Target, a dinitrogenase iron-molybdenum cofactor biosynthesis domain-containing protein from Methanocella: MKIGVPIVAPNGMASEVNDHFGMSEYFAILDVEGDSVKGLEVIRDSPSLKEHKTPAQLLAEHGVEVVLAGGIGPHMIEELLDRGIKIFRGAAGTVEQAFEDYKAGMLSRAKSI

Starting antibody Fv: VH: EVQLQESGPSLVKPSQTLSLTCSVTGDSITEVISSWIRKFPGNKLEYMGYIYEGDETYYHPSLKSRISITRDTSKNQYYLQLNSVTTEDTATYYCARSLLKYWGQGTSVTVSS VL: DIVLTQSPATLSVTPGDSVSLSCRASQSVAGYLHWYQQKSHESPRLLIKYADMLHSGIPSRFSGSGSGTDFTLSINSVETEDFGMYFCQQLGSSPATFGGGTKLEIK

Co-folded model of the target and the binder:
Amino acid sequence: MKIGVPIVAPNGMASEVNDHFGMSEYFAILDVEGDSVKGLEVIRDSPSLKEHKTPAQLLAEHGVEVVLAGGIGPHMIEELLDRGIKIFRGAAGTVEQAFEDYKAGMLSRAKSI
Amino acid sequence: EVQLQESGPSLVKPSQTLSLTCSVTGDSITEVISSWIRKFPGNKLEYMGYIYEGDETYYHPSLKSRISITRDTSKNQYYLQLNSVTTEDTATYYCARSLLKYWGQGTSVTVSS
Amino acid sequence: DIVLTQSPATLSVTPGDSVSLSCRASQSVAGYLHWYQQKSHESPRLLIKYADMLHSGIPSRFSGSGSGTDFTLSINSVETEDFGMYFCQQLGSSPATFGGGTKLEIK
Repeated sequence: MKIGVPIVAPNGMASEVNDHFGMSEYFAILDVEGDSVKGLEVIRDSPSLKEHKTPAQLLAEHGVEVVLAGGIGPHMIEELLDRGIKIFRGAAGTVEQAFEDYKAGMLSRAKSI
Repeated sequence: EVQLQESGPSLVKPSQTLSLTCSVTGDSITEVISSWIRKFPGNKLEYMGYIYEGDETYYHPSLKSRISITRDTSKNQYYLQLNSVTTEDTATYYCARSLLKYWGQGTSVTVSS
Repeated sequence: DIVLTQSPATLSVTPGDSVSLSCRASQSVAGYLHWYQQKSHESPRLLIKYADMLHSGIPSRFSGSGSGTDFTLSINSVETEDFGMYFCQQLGSSPATFGGGTKLEIK
């Protein structure tokens, strides 16, 4: 299972969650098996990519199935859901903290419209 | 089977306030973008604005001084108020939701002395 | 404001023809471009979301393509119920704007 997290800058599992999903330049993609992170990839959503793709489209192309987000606008929520991507809101701190909160059921799942 | 229904006056005098209601059945408005759109004579469409979770609103800049969008989640209704109308506000008014996936049938409003 | 220019303004076709409708944005809207149909005396109906995603319940003869500034709605083998107005709409920049429409009519 692949989990996407908007991050401020690459720093592995210590990367800080970016509270601006739609404007985020970087995303961490966690490769998760059960309760364990087996890999971490960082993708860059550069200004030139943003001219042609939405962040949701970019994450879908990388096989992301779940997004952990801090701040995220309603249009981005709707697009992720339309692409079959589950969204959990309330992510904060590091990617590691966001993942632990996700596993513990502490994040709020955004509902389908 | 989400359904939206506009209601309100079909005739309003210049300088008065246009008030419309959108009644929604089949799903809650609480966590969904609830929008107003109008279609002028000549087939020109205008996105007027929305209300969203936490009563967050967005208004078209040309309308911002005159428009108010509100809601009552206990009645599953949202409302358009447009102040100081002129004959140029004559249009068919639509309520719509969820990135305009669902539309009401529209209500024709004429602004005339 | 982002201006969406739709062409042609009117397109006359015979049922069974395949057609393409153009929408051009004055600046990039990435993939935030949607297509609507409005038949006479009906409300608009969403056809294509995010430039190329077919909306649920829409016939597969409809498809969308493009990104950035240039977008196309394609109808493969037009049917009689397809005649009407077609609008593009962007949500990539505030304010959200609509194109002026293309009228698809029987010839």

The site centered on a helical stretch from Pro74 to Arg83, including the acidic Glu78, Glu79 and Asp82. Lys50 to Thr54 lay on the VL side, and Arg89 and the tail ending at Ile113 on the VH side. Antibody residues are marked VH or VL and numbered sequentially along each chain; unmarked residues are the target's.

All structures and outcomes here were computed, and none was measured. Each trial mutated the template, the best design up to that point.

## Trial 1: VL position 28

VL S28Y replaced a serine that lay against Glu51 and hydrogen-bonded to its backbone. The variant scored below the template. The tyrosine reached Leu49 and hydrogen-bonded to His52, while the Glu51 bond and the VL Ser67 bond to His52 disappeared. A short polar side chain probably fitted this backbone better.

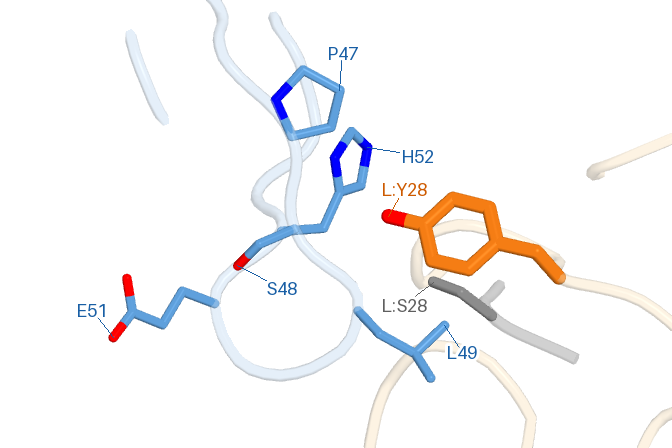
VL S28Y near Leu49, Glu51 and His52, with the old side chain gray, the new one orange and target residues blue. Only one of the repeated predictions is pictured each time, with dashes for its possible hydrogen bonds; the discussion ignores those that don't recur across predictions.

## Trial 2: CDR-H3 and CDR-L3

VH S98G/K101Y came with VL L91F. VH Ser98 and Lys101 had touched Ile113, the lysine also pairing with Asp82, and VL Leu91 had met His75. This combination was predicted to bind worse. VH Tyr101 kept Ile113, but VH Gly98 only grazed Glu78 and VL Phe91 found no steady partner. Asp82 lost that salt bridge and its hydrogen bond from VL Tyr50, a plausible cost.

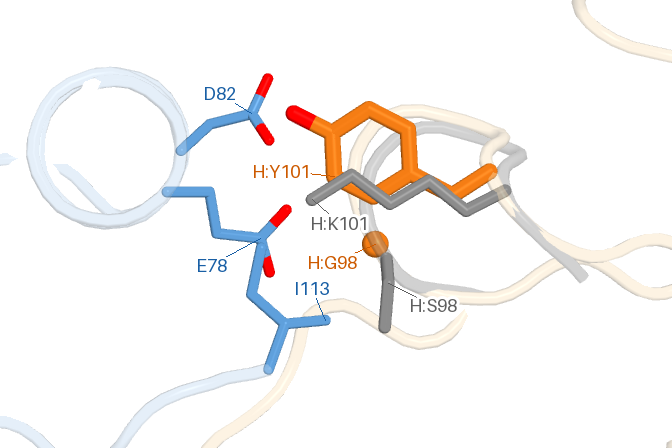
VH S98G/K101Y with Glu78, Asp82 and Ile113.

## Trial 3: CDR-H2, CDR-L1 and VL framework

VH E53I and VL Y32V/K49N altered a glutamate paired with Arg89, a tyrosine against Thr54 and Met76, and a lysine paired with Asp82. The design scored far below the template. No reliable pose emerged, so blaming the removed charges remained a guess.

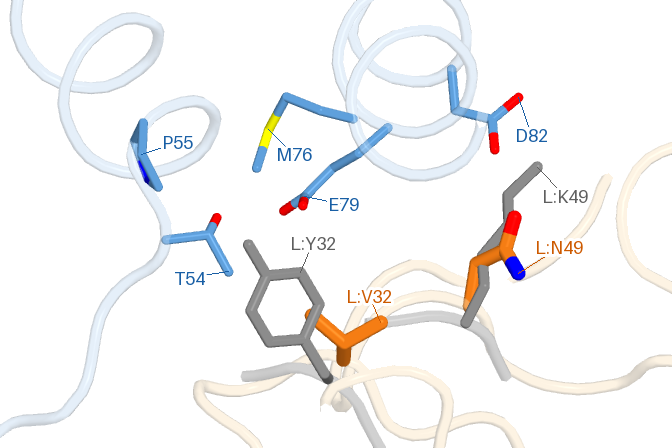
VL Y32V/K49N with Thr54, Met76, Glu79 and Asp82.

## Trial 4: CDR-H1, CDR-H2 and CDR-L1

VH I33F/E53K accompanied VL Y32F. VH Ile33 had rested on Pro74, His75 and Glu78, VH Glu53 had paired with Arg89, and VL Tyr32 had covered Thr54 and Met76. The modelled interaction became much weaker, and the placement was uncertain. Lysine near Arg89 or crowding at Pro74 could have contributed.

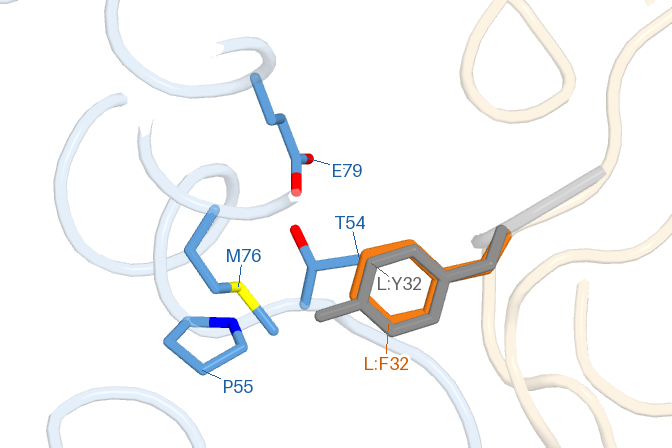
VL Y32F, laid onto the template's pose, with Thr54, Met76 and Glu79.

## Trial 5: Both positions 50 and VL position 31

VH Y50D was joined by VL G31D/Y50I. VH Tyr50 had touched His75, and VL Gly31 had skimmed His52 and Thr54. VL Tyr50 had lain on Glu79 and Asp82, hydrogen-bonding to the former's backbone and to the latter. The variant underperformed heavily in silico and could not be placed confidently. Isoleucine could not make those bonds, and extra negative charge may have suited the acidic helix poorly.

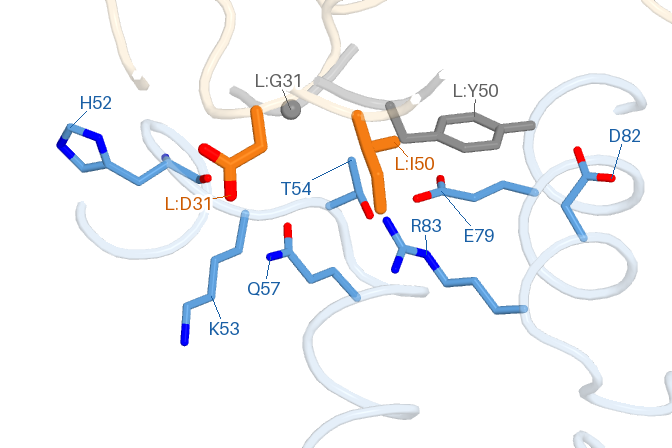
VL G31D/Y50I, laid onto the template's pose, with His52, Thr54, Glu79 and Asp82.

## Trial 6: VL position 30

VL A30H enlarged an alanine that sat against His52. The result was a poorer predicted binder. The histidine shifted to Lys50 and Glu51, bonding to the Lys50 backbone, while VL Tyr32 lost Met76. The ring may have unsettled neighboring packing.

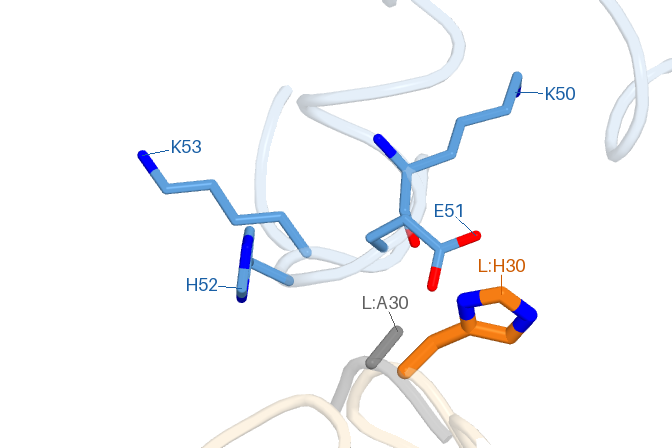
VL A30H with Lys50, Glu51 and His52.

## Trial 7: CDR-H1, CDR-H2 and CDR-L1

VH I33T/Y52H and VL A30W changed the isoleucine on Pro74, His75 and Glu78, the tyrosine on Pro74, and the alanine on His52. Predicted binding weakened. VH His52 and VL Trp30 kept their partners, but VH Thr33 only brushed the target, and VL Ser28 and Ser67 lost their hydrogen bonds. Thinner packing and a bulkier CDR-L1 were both possible causes.

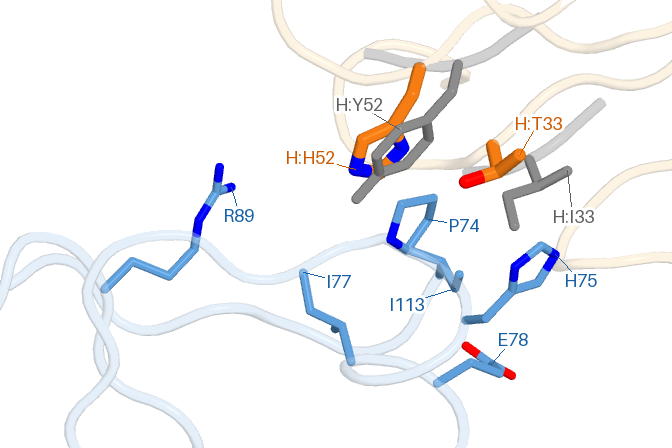
VH I33T/Y52H with Pro74, His75 and Glu78.

## Trial 8: VL position 91

VL L91Y replaced the leucine against His75. It outperformed the template in silico and was carried forward. The tyrosine kept His75, perhaps offering the imidazole a better surface. VH Ile33 gained a backbone hydrogen bond with Ile113 and VH Lys101 met Glu78, but both shifts had also appeared in lower-scoring variants, so they explained little.

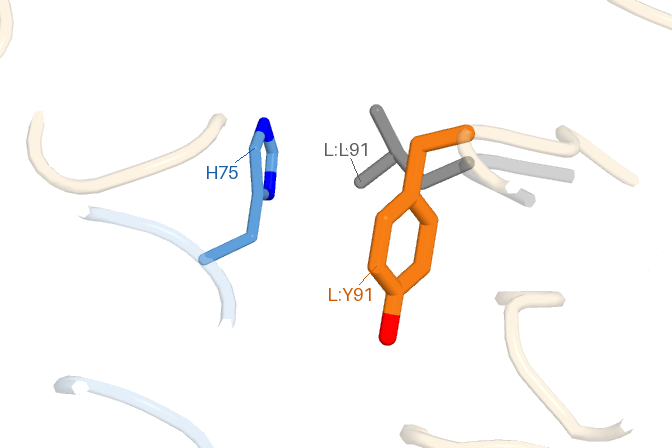
VL L91Y beside His75.

## Trial 9: VL position 30

VL A30S added a hydroxyl to the alanine against His52. The mutant scored below the template. The serine made only glancing contact with Glu51 and His52, and VL Ser28 lost its Glu51 bond. In this setting, the hydroxyl apparently earned nothing in return.

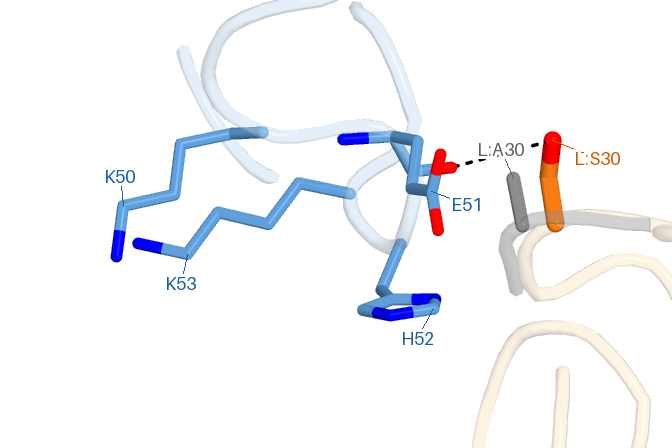
VL A30S with Glu51 and His52.

## Trial 10: CDR-H2, CDR-H3 and CDR-L2

VH Y52I/K101R came with VL Y50A. In the template, VH Tyr52 touched Ile113, VH Lys101 paired with Glu78 and Asp82, and VL Tyr50 bonded to Glu79 and Asp82. The design was predicted to bind worse. VH Arg101 preserved the salt bridges, and VL Asp52 gained one with Arg83. However, VH Ile52 lacked steady contact and VL Ala50 merely touched Glu79, making the lost tyrosines the likelier cause.

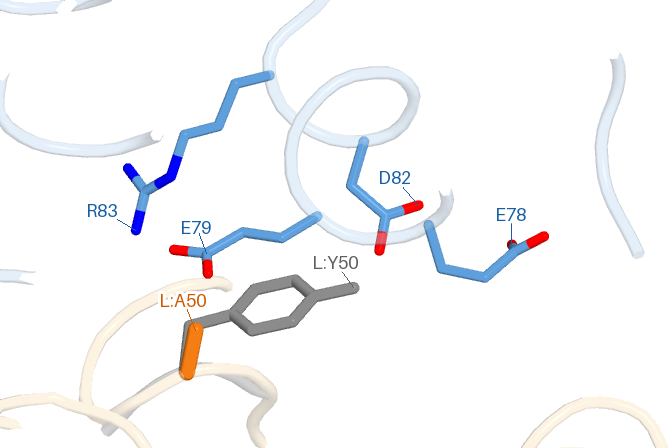
VL Y50A with Glu79, Asp82 and Arg83.

## Trial 11: CDR-H2, CDR-H3 and CDR-L1

VH Y50F/S98D and VL G31R changed residues with only faint contacts: VH Tyr50 with Pro74, VH Ser98 with Ile113, and VL Gly31 with His52 and Thr54. The variant was a far poorer predicted binder, without a trustworthy pose. Aspartate near Glu78, or arginine in a glycine's space, may have been responsible.

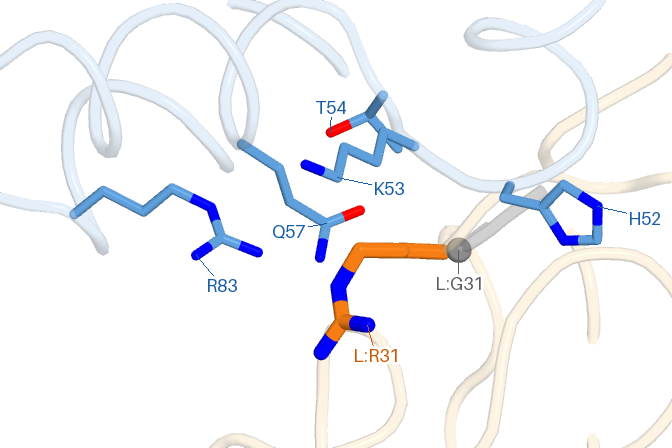
VL G31R, laid onto the template's pose, with His52, Lys53 and Thr54.

## Trial 12: VL position 50

VL Y50L changed only the tyrosine that lay on and bonded to Glu79 and Asp82. The modelled interaction weakened sharply. Leucine still touched Glu79, but the hydrogen bonds and Asp82 contact vanished, and VL Ala30 left His52. Hydrophobic bulk apparently could not substitute for a ring carrying a hydroxyl.

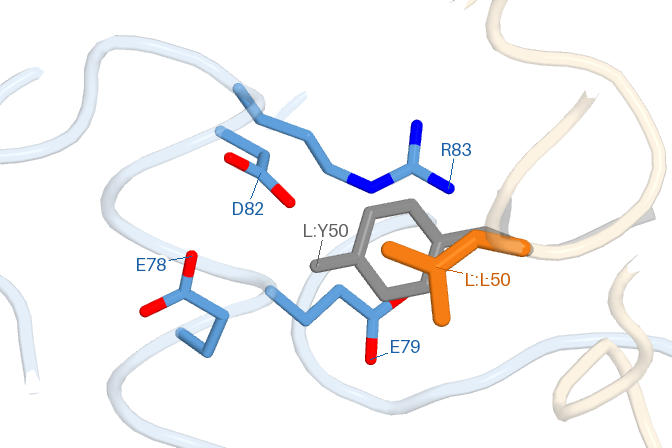
VL Y50L with Glu78, Glu79 and Asp82.

## Trial 13: CDR-H1, CDR-H3 and CDR-L1

VH I33M/L99A was combined with VL Y32K. VH Ile33 had contacted Pro74 and Ile113, VH Leu99 His75 and Glu78, and VL Tyr32 Thr54 and Met76. The set scored above the template and replaced it. VH Met33 lay across Pro74 and His75, VH Ala99 kept Glu78, and VL Lys32 kept Thr54. Flexible methionine may have used room freed by alanine, but contacts mostly shrank and did not explain the gain.

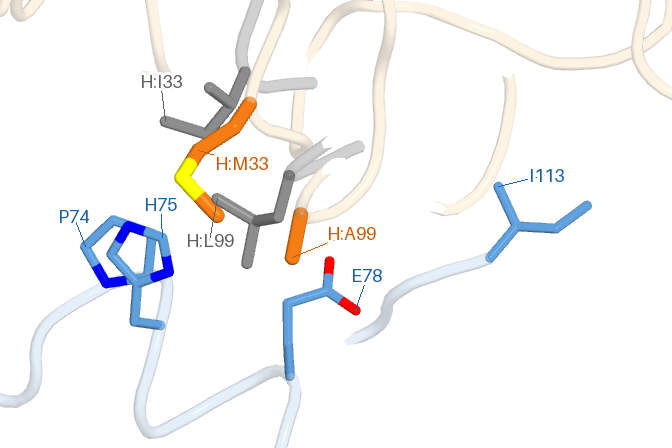
VH I33M/L99A with Pro74, His75, Glu78 and Ile113.

## Trial 14: CDR-H1, CDR-H2 and CDR-L1

VH I29S/E53L accompanied VL A30S. VH Ile29 had no steady contact, VH Glu53 paired with Arg89, and VL Ala30 touched His52. This design was predicted to bind better and became the template. VH Ser29 and Leu53 hardly met the target, but VH Glu31 took over Arg89, VH Val32 reached Ser112, and VH Ser98 bonded to Glu78. VL Ser30, unfavorable alone in trial 9, now bonded to the Lys50 backbone. The benefit probably came from this wider rearrangement, which no single mutation could claim.

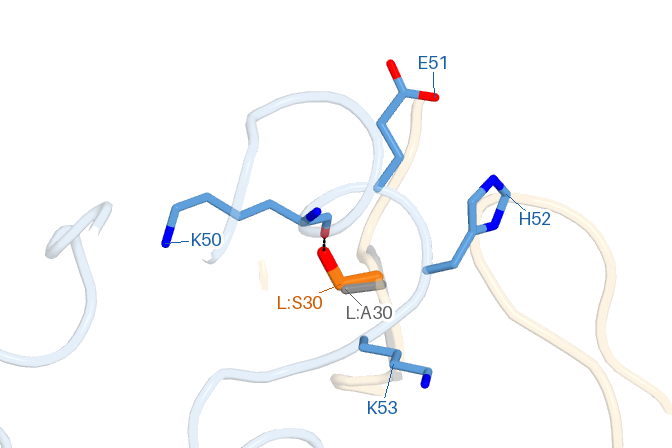
VL A30S with Lys50, Glu51 and His52.

## Trial 15: CDR-H1, CDR-H3 and CDR-L1

VH M33L/A99N and VL S28K replaced the methionine on Pro74 and His75, the alanine on Glu78, and the serine bonded to the Glu51 backbone. The variant fell far below the template in silico. VH Leu33 kept its partners, VH Asn99 made a backbone hydrogen bond to Glu78, and VL Lys28 paired with Glu51. Yet VH Ser98 and Lys101 lost their polar links to Glu78, which probably outweighed the additions.

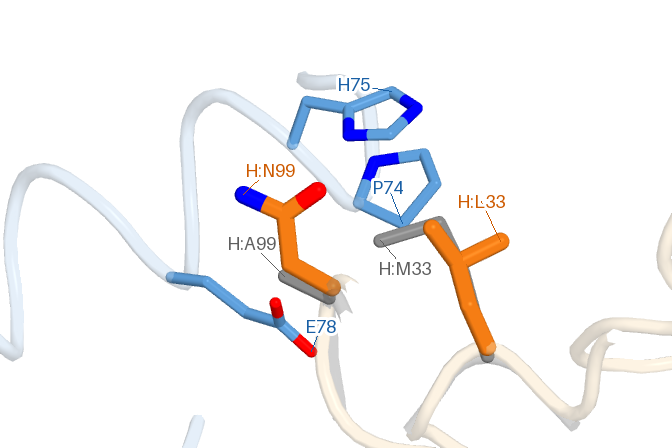
VH M33L/A99N with Pro74, His75 and Glu78.

## Trial 16: CDR-H2, CDR-L1 and CDR-L3

VH L53T came with VL S28A/Y91N. VH Leu53 had grazed Arg89, VL Ser28 had bonded to Glu51, and VL Tyr91 had covered His75. Predicted binding was far worse, and no dependable complex formed. Removing the VL hydroxyl and ring seemed the likeliest cause.

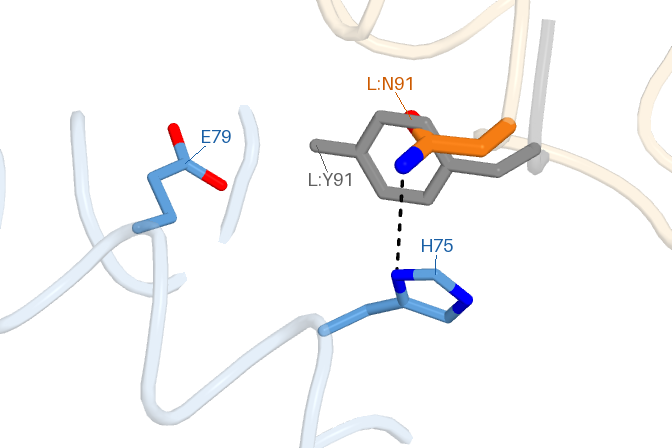
VL Y91N with His75 and Glu79.

## Trial 17: The VH loops

VH E31D/Y52E/S98D altered the glutamate paired with Arg89, the tyrosine meeting Pro74 and Arg89, and the serine bonded to Glu78 and Ser112. The design underperformed by a wide margin in silico. The shorter VH Asp31 lost steady contact, VH Glu52 scarcely reached Pro74, and VH Asp98 sat near Glu78. Lost Arg89 bonds and like-charge repulsion probably combined.

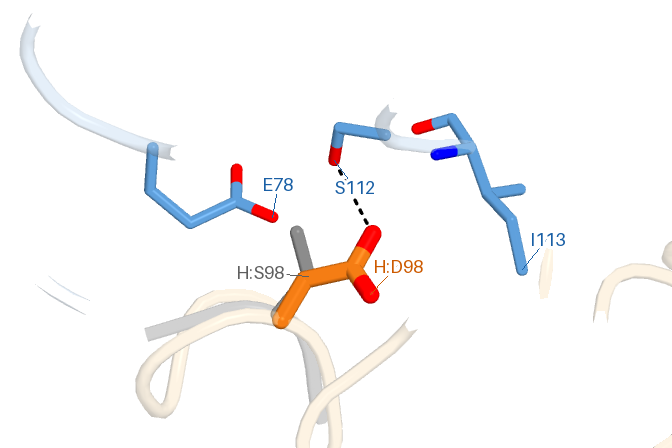
VH S98D with Glu78, Ser112 and Ile113.

## What the predictions favored

The best design came from trial 14 and carried VH I29S/I33M/E53L/L99A with VL A30S/Y32K/L91Y. It scored far above the start, with a confidently modelled interface.

Final sequence: VH: EVQLQESGPSLVKPSQTLSLTCSVTGDSSTEVMSSWIRKFPGNKLEYMGYIYLGDETYYHPSLKSRISITRDTSKNQYYLQLNSVTTEDTATYYCARSALKYWGQGTSVTVSS VL: DIVLTQSPATLSVTPGDSVSLSCRASQSVSGKLHWYQQKSHESPRLLIKYADMLHSGIPSRFSGSGSGTDFTLSINSVETEDFGMYFCQQYGSSPATFGGGTKLEIK

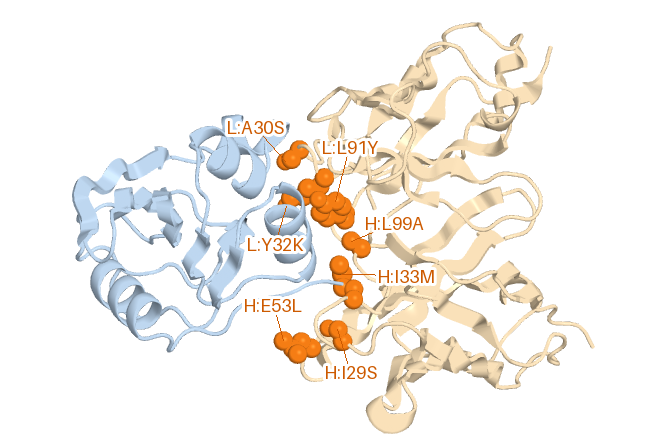
The final complex, with the target pale blue, the antibody pale orange and side chains that differ from the start as orange spheres.

On the acidic helix, the predictions favored hydrogen-bond donors and positive charge: VL Tyr50 at Glu79 and Asp82, VL Lys49 and VH Lys101 for salt bridges, and VH Ser98 at Glu78. Pro74 and His75 suited aromatic or flexible nonpolar side chains, namely VL Tyr91 and VH Met33, Tyr50 and Tyr52. Arg89 was served by an acid long enough to reach it, VH Glu31, while VH Val32 and Tyr102 covered Ile113. Small polar residues at VL 28 and 30 met the Lys50–Glu51 backbone, although the latter depended on context.

The predictions disfavored aliphatic replacements for VL Tyr50, bulky residues at VL 28 and 30, and combinations with aspartate at VH 98 or a charge at VL 31. Single mutations gave the firmest support for VL Tyr50 and Tyr91; most other preferences were inferred from combinations and modelled contacts.